The surface this binder covers is mostly helical, a stretch of aromatic and aliphatic side chains interspersed with glutamates. It belongs to the IIA component of the cellobiose-specific PTS system from Malacoplasma iowae, and the binder is a helical minibinder of 78 residues.

Target sequence: MSFTYEKLAEVAFQIITFTGEAKSFAMLAIYAAKDKKFEEAKENIKKANENINKASEQHFDLIQKEASGETINVPLILMHAEDQLLSTQTLILMAEEMIDLHKKLAEK

Starting binder sequence: GVLTPAGAALLAPLLAEVEDVADILLYAPADGEIDPEDIEDLIERFIPVAVSRFEDPEERREAYQMLRRRFRRVLRRR

Here is the predicted structure of the unmutated complex.
Amino acid sequence: MSFTYEKLAEVAFQIITFTGEAKSFAMLAIYAAKDKKFEEAKENIKKANENINKASEQHFDLIQKEASGETINVPLILMHAEDQLLSTQTLILMAEEMIDLHKKLAEK
Amino acid sequence: GVLTPAGAALLAPLLAEVEDVADILLYAPADGEIDPEDIEDLIERFIPVAVSRFEDPEERREAYQMLRRRFRRVLRRR
């Protein structure tokens, strides 16, 4: 296993872990909003975003630090991690819309 | 198991990732990125990272074993 692949795979594993946790908080936010627990829903969205921010930090800083300025061949596992990052950001946006919908329903 | 409902919710997306992660690692030898014998080492590096978010040691240990069993099952199916 090459040094570069091993380091990039470890970054990918961290991103996958943080995005997985963010997905959990996004779903919990929707469930809280369904129960009319809107402060809990807001807090869960905050935690989802915090995990996305941590995933994004792992991606950029570590890759540049380890690459030493050379052109980097991005391994497939890191491409997968980036796909998870983007899909989770979309899930969070949808969760926020679901919270707003449930707030409007509770006002009727 | 010893998992709380909150712990199970935290573990669920990680269990869902096992198929994709395993499939990608199984391609890496054909891509020339790693040697085939390194796949198990990478998985054993992934699992501690994945379960590091569990604060309770008993839940962490159970989550570790559940992820490891899922990886072994997926790798046997190739």
């Amino acid at each position: 296993m090459s040094f570069t692949y091993e380091k990039l795979a470890e970054v990918a594993f961290q991103i996958i872990t943080f995005t997985g946790e963010a997905k959990s908080f996004a779903m919990l936010a929707i469930y809280a909003a369904k129960d009319k627990k809107f402060e809990e829903a807001k807090e869960n969205i905050k935690k989802a975003n915090e995990n996305i921010n941590k995933a994004s930090e792992q991606h950029f800083d570590l890759i540049q630090k380890e690459a030493s300025g050379e052109t980097i061949n991005v391994p497939l596992i890191l491409m997968h991690a980036e796909d998870q990052l983007l899909s989770t950001q979309t899930l969070i946006l949808m969760a926020e819309e679901m919270i707003d919908l449930h707030k409007k329903l509770a006002e009727k | 198991g010893v998992l709380t409902p909150a712990g199970a919710a935290l573990l669920a997306p990680l269990l869902a990732e096992v198929e994709d992660v395993a499939d990608i690692l199984l391609y890496a030898p054909a891509d020339g990125e790693i040697d085939p014998e390194d796949i198990e080492d990478l998985i054993e590096r992934f699992i501690p990272v994945a379960v590091s978010r569990f604060e309770d040691p008993e839940e962490r240990r159970e989550a570790y074993q559940m992820l490891r069993r899922r990886f072994r099952r997926v790798l046997r199916r190739r």

Every structure here, and every verdict on whether a change strengthens, weakens or maintains binding, is computed rather than measured. Each design makes substitutions in the best binder so far, called the reference, which is initially the starting sequence.

Q: What happens with L10R and D38E?

A: The design ranks worse, so the reference stays. In the binder's first helix, Leu10 rests against target Glu21, while Asp38 in its second helix hydrogen-bonds to the backbone of target Met1. The variant cannot be placed reliably on the target, which leaves its new contacts and the responsible substitution unknown.

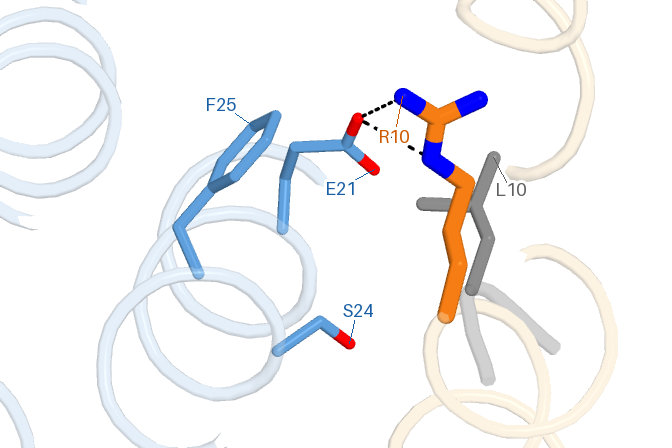
L10R, with the old side chain in gray, the new one in orange, and target Glu21, Ser24 and Phe25 in blue. Here and below, any dashes link polar atoms that lie close in one sampled model; the discussion ignores those that don't recur across predictions.

Q: How does the binder fare with L25V, I34Y and F46A?

A: These are predicted to impair binding severely. Binder Leu25 grazes target Tyr5, loop residue Ile34 meets target Met1 and Tyr5, and Phe46 in the second helix covers target Phe13 and Ile16. No dependable complex emerges. Losing the ring at 46 could leave a hydrophobic gap, though the other substitutions may contribute.

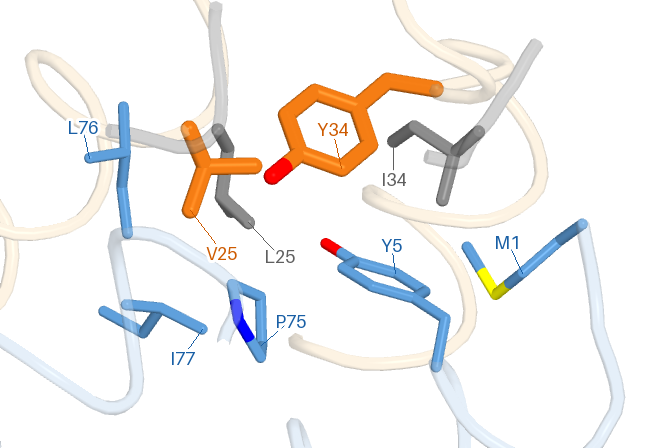
I34Y and L25V near target Met1, Tyr5, Leu76 and Ile77.

Q: What about L10R, R45K and E62I?

A: This design ranks better and becomes the reference. Binder Arg10 keeps leucine's contact with target Glu21 and adds a salt bridge, a plausible source of the gain. In the second helix, Lys45 pairs with target Glu6, where arginine paired with both Glu6 and Glu10. Position 62, in the third helix, has no lasting target contact before or after. Binder Pro13 also picks up target Lys23.

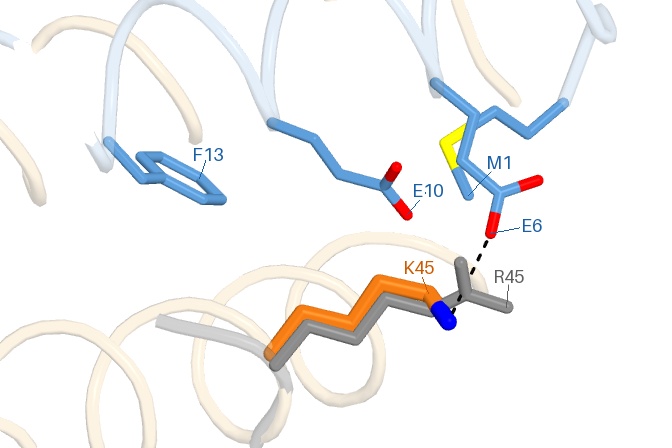
R45K with target Glu6, Glu10 and Phe13.

Q: What do A9V, A28D and R53F do?

A: They are expected to hurt considerably. In the reference, Ala9 makes a backbone hydrogen bond to target Ser24, Ala28 brushes target Tyr5, and loop residue Arg53 forms a salt bridge with target Glu21. The variant's placement is too uncertain for contacts to explain the drop.

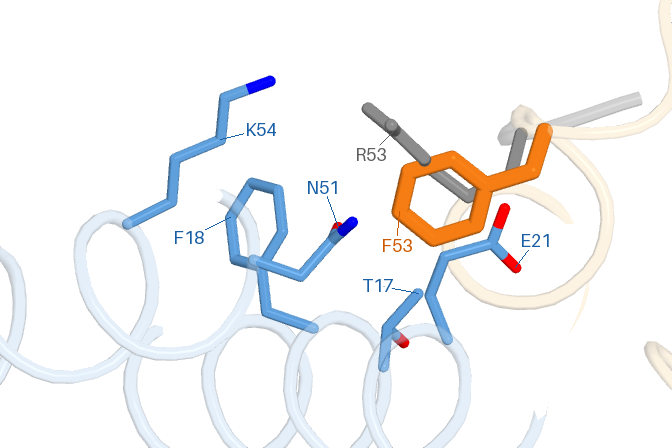
R53F among target Thr17, Phe18, Glu21 and Lys54.

Q: How do L14M and I24L compare with the reference?

A: The pair is far inferior by the score, with no trustworthy bound structure. Both sit in the first helix, where Leu14 skims target Ile16, Thr17 and Gly20, and Ile24 nestles against target Leu76, Ile77 and His80. Both replacements remain hydrophobic, which suggests that shape matters at one position or both.

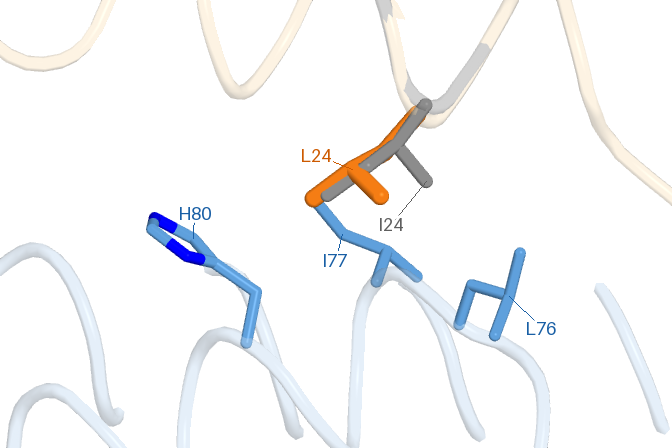
I24L beside target Leu76, Ile77 and His80.

Q: What comes of V49M, R53F and R76A?

A: They are predicted to improve binding, and all three join the reference. In the second helix, Met49 retains valine's contacts with target Phe13 and Gln14 and also reaches Glu10. Binder Phe53 gives up the salt bridge to target Glu21 but lies across Thr17, Phe18 and Glu21, and it removes a positive charge near target Lys54. Binder Leu14 settles against target Gly20, while position 76 in the third helix stays off the interface.

Broader packing and less repulsion probably explain the gain. R53F also appeared in a much poorer design, so a group's result is no verdict on each member.

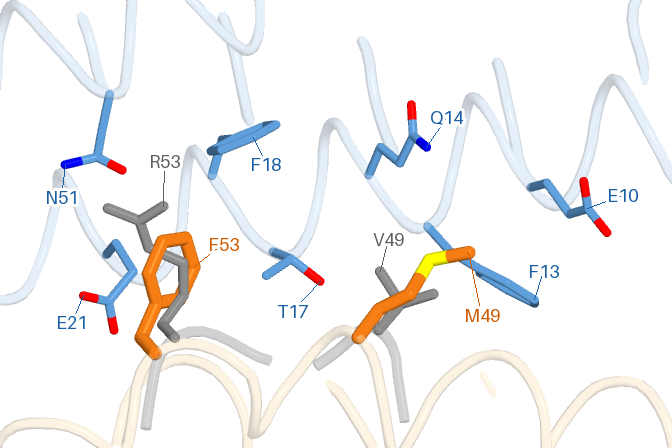
R53F and V49M with target Glu10, Phe13, Gln14, Thr17, Phe18 and Glu21.

Q: Where do R10Q, L42M and A50P lead?

A: The design ranks far worse and has no convincing position on the target. Glutamine cannot reproduce the salt bridge from binder Arg10 to target Glu21. In the second helix, Leu42 had pressed against target Met1 and Phe13, and Ala50 had lightly touched target Thr17. Lost charge, altered packing or a helix distorted by proline could each be responsible.

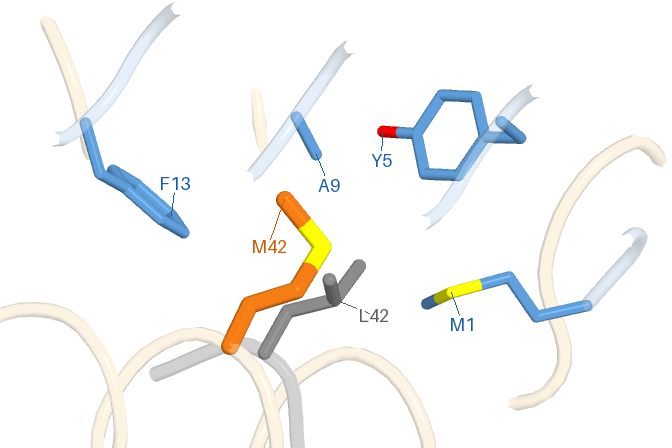
L42M near target Met1, Tyr5, Ala9 and Phe13.

Q: What is the effect of L42R and F53M?

A: Binding is predicted to be badly impaired, and the new contacts cannot be established. Arginine brings a charge to the spot where binder Leu42 meets the nonpolar target residues Met1 and Phe13, a likely mismatch. Methionine also removes the flat ring that binder Phe53 laid against target Thr17, Phe18 and Glu21.

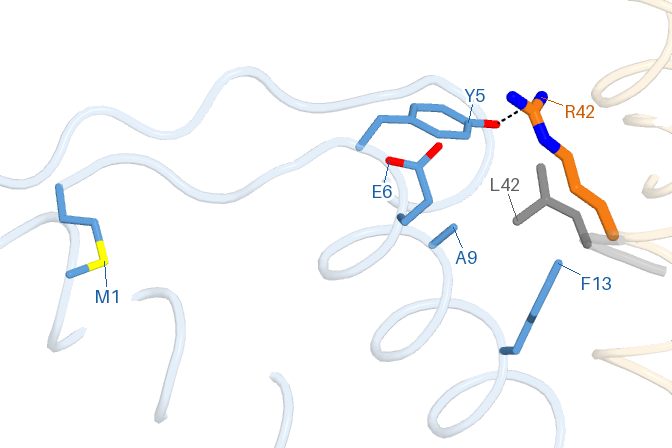
L42R with target Met1, Tyr5, Glu6 and Phe13.

Q: How does a design with A9V, P13V and A28D rank?

A: It ranks about level, and the reference is kept. All three lie in the first helix. Whereas Ala9 only grazed target Ser24, Val9 contacts Ser24, Leu28 and Tyr31. Val13 keeps proline's contacts with target Gly20 and Lys23. Asp28 trades alanine's faint touch on target Tyr5 for packing and a backbone hydrogen bond at target Leu76.

Elsewhere, binder Ala6, Glu17 and Val21 gain contacts while Arg10 and Leu14 lose some. Favorable and unfavorable effects may be cancelling.

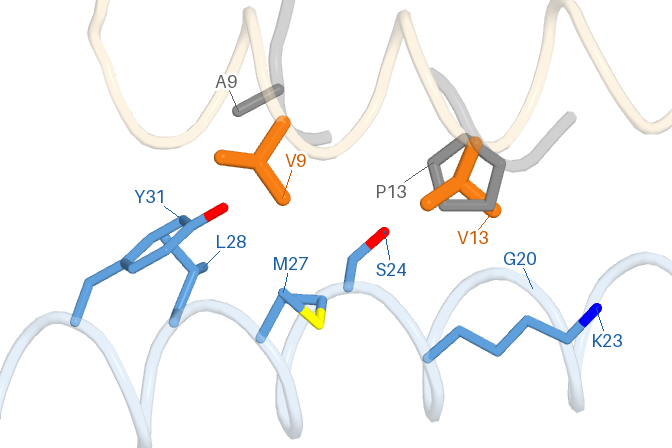
P13V and A9V against target Gly20, Lys23, Ser24, Leu28 and Tyr31.

Q: What follows from P5R, E17D and D38E?

A: The result is greatly inferior by the score. In the first helix, Arg5 reaches target Tyr31 and forms a salt bridge with target Asp35, where proline had no stable contact. Further along, Asp17 keeps target Ile16 but loses glutamate's hydrogen bonds to target His80 and Gln84. Binder Glu38 still touches target Met1 but no longer bonds to its backbone. These losses may outweigh the new charge pair.

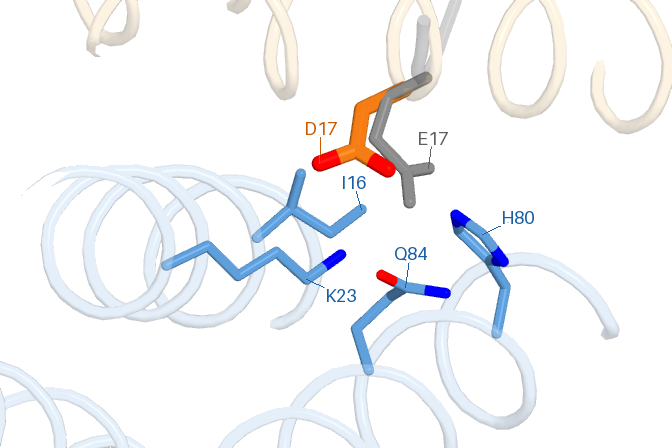
E17D with target Ile16, Lys23, His80 and Gln84.

Q: And P13N, M49R and F53Y?

A: This combination is expected to hurt a great deal, and it yields no reliable complex. Binder Pro13 had rested on target Gly20 and Lys23, Met49 on target Glu10, Phe13 and Gln14, and Phe53 on the patch around target Phe18. Each replacement is more polar, which may suit these packing sites poorly.

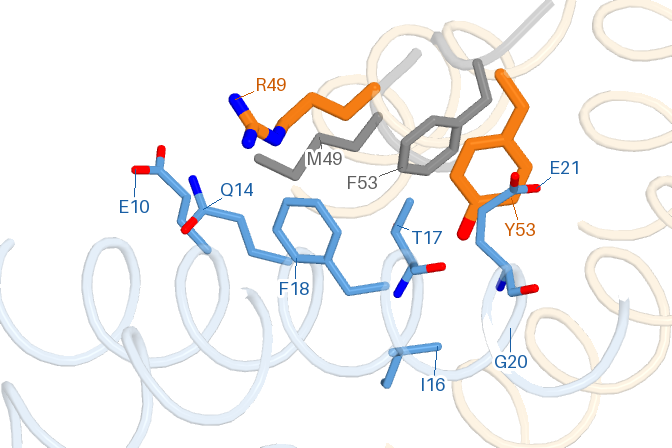
F53Y and M49R laid onto the earlier design's pose, with target Glu10, Gln14, Thr17, Phe18 and Glu21.

Q: What do A9G, E17D and E33Q bring?

A: They rank far worse. Binder Gly9 grazes target Ser24 as alanine did, and loop residue Gln33 preserves the contact with target Tyr5. Binder Asp17, however, hardly reaches target Ile16 and Gln84 and loses His80. Aspartate is one methylene shorter than glutamate, so insufficient reach is a reasonable suspect, although glycine may also loosen the helix.

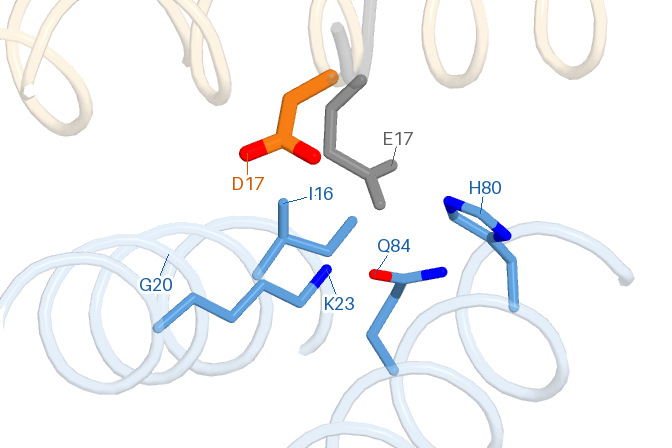
E17D near target Ile16, Gly20, His80 and Gln84.

Q: How do E17D and D38E perform as a pair?

A: They are predicted to impair binding sharply. Binder Glu38 keeps both the packing and the backbone hydrogen bond at target Met1. Asp17 stays on target Ile16 and finds a salt bridge with target Lys23, but lets go of His80 and Gln84. E17D is never tested alone, yet its presence in three large drops makes it the likeliest cause.

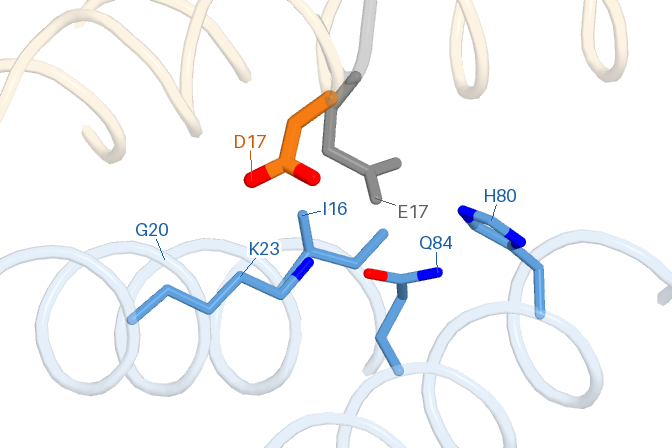
E17D alongside target Ile16, Lys23, His80 and Gln84.

Q: What happens with L14N, A28F and F46V?

A: The design is much inferior by the score, and its bound arrangement is unresolved. Asparagine puts a polar group where binder Leu14 met target Ile16 and Gly20. Phenylalanine adds bulk where Ala28 brushed target Tyr5, and valine shrinks the side chain covering target Phe13 and Ile16. As with F46A, the missing ring may matter, but its effect is not isolated.

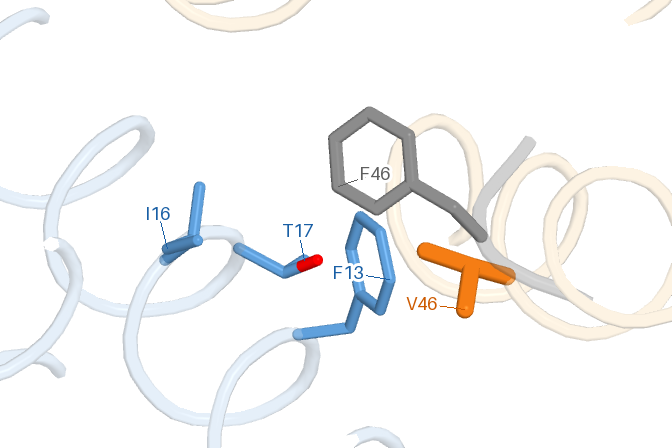
F46V facing target Phe13, Ile16 and Thr17.

Q: How about R10K, L14I and L42E?

A: These are expected to hurt heavily, and no credible placement is found. Lysine retains the charge that binder Arg10 offers target Glu21, but with different geometry, and isoleucine reshapes the side chain beside target Ile16 and Gly20. The starkest change is at binder position 42, where a carboxylate would probably be costly to bury against target Met1 and Phe13.

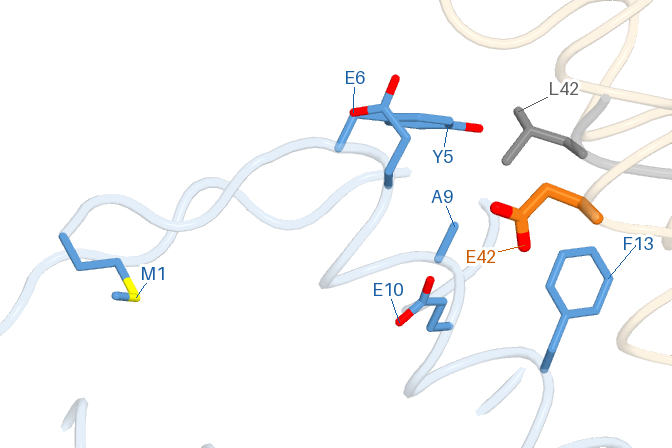
L42E with target Met1, Glu6, Glu10 and Phe13.

Q: What results from P13N, E17L and L25I?

A: The design ranks far worse, without a dependable structure of the complex. Leucine cannot make the hydrogen bonds from binder Glu17 to target His80 and Gln84, which may account for part of the drop. The changes to binder Pro13, against target Gly20 and Lys23, and Leu25, at the edge of target Tyr5, could also contribute.

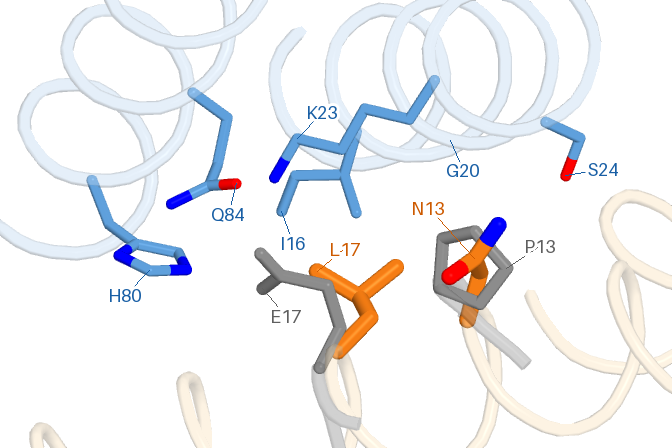
E17L and P13N laid onto the earlier design's pose, with target Ile16, Gly20, Lys23, His80 and Gln84.

Q: What do A9V and P13V do together?

A: They are predicted to improve binding, and the design becomes the reference. Binder Val9 turns alanine's faint contact with target Ser24 into packing against Ser24, Leu28 and Tyr31. Val13 covers target Gly20 and Lys23 as proline did, and its backbone NH may allow a more regular helix. Binder Glu17 gains a hydrogen bond to the backbone of target Gly20, and Phe46 reaches target Thr17. In exchange, Arg10 loses its backbone hydrogen bond to target Ser24, and Leu14 leaves target Ile16 and Gly20.

The same valines only tied this reference when A28D accompanied them, so that aspartate appears to be a cost despite its added contacts.

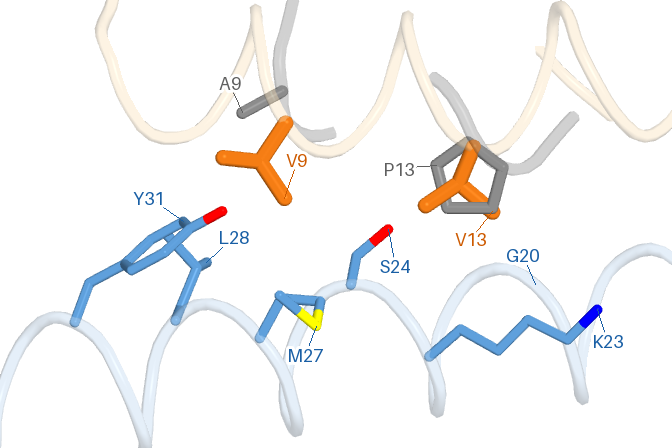
P13V and A9V with target Gly20, Lys23, Ser24, Met27, Leu28 and Tyr31.

This last design is the best overall and ranks far better than the start, with a confidently predicted interface. It carries A9V, L10R, P13V, R45K, V49M, R53F, E62I and R76A.

Final binder sequence: GVLTPAGAVRLAVLLAEVEDVADILLYAPADGEIDPEDIEDLIEKFIPMAVSFFEDPEERRIAYQMLRRRFRRVLARR

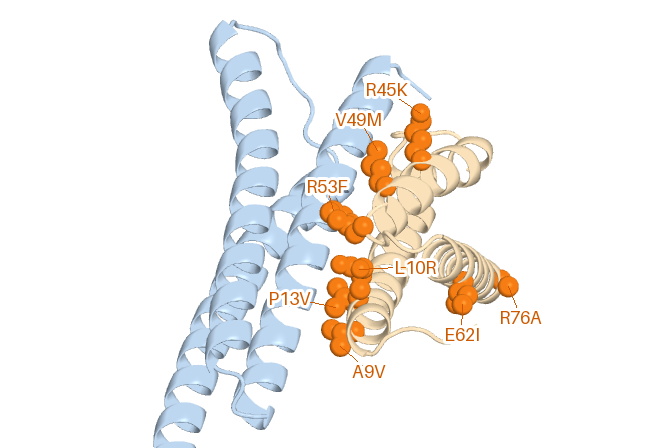
The whole final complex, with the target in pale blue, the binder in pale orange and the side chains that differ from the start as orange spheres.

What the predictions favor is a closely fitted hydrophobic face, though grouped substitutions make most single-position preferences inferences. Binder Leu42, Phe46 and Met49 surround target Phe13, and Phe53 extends that face to target Phe18. Binder Ile24 fits against target Leu76, Ile77 and His80, while Ile34 covers target Met1 and Tyr5. Compact valines suit binder positions 9 and 13, along the target helix from Gly20 to Tyr31.

The favored polar residues match their partners in charge or reach. Binder Arg10 pairs with target Glu21, Lys45 with target Glu6 and Glu10, and Asp38 with the backbone of target Met1. Position 17 appears to need glutamate's length and polarity, bonding to target His80 and Gln84 in the preceding reference and to the Gly20 backbone in the final model.

The predictions argue against shortening Glu17 or making it nonpolar, charging position 42, shrinking Phe46 and placing aspartate at 28. They also suggest caution with polar residues at binder positions 13, 14 and 49, and with even conservative swaps where side chains already fit closely.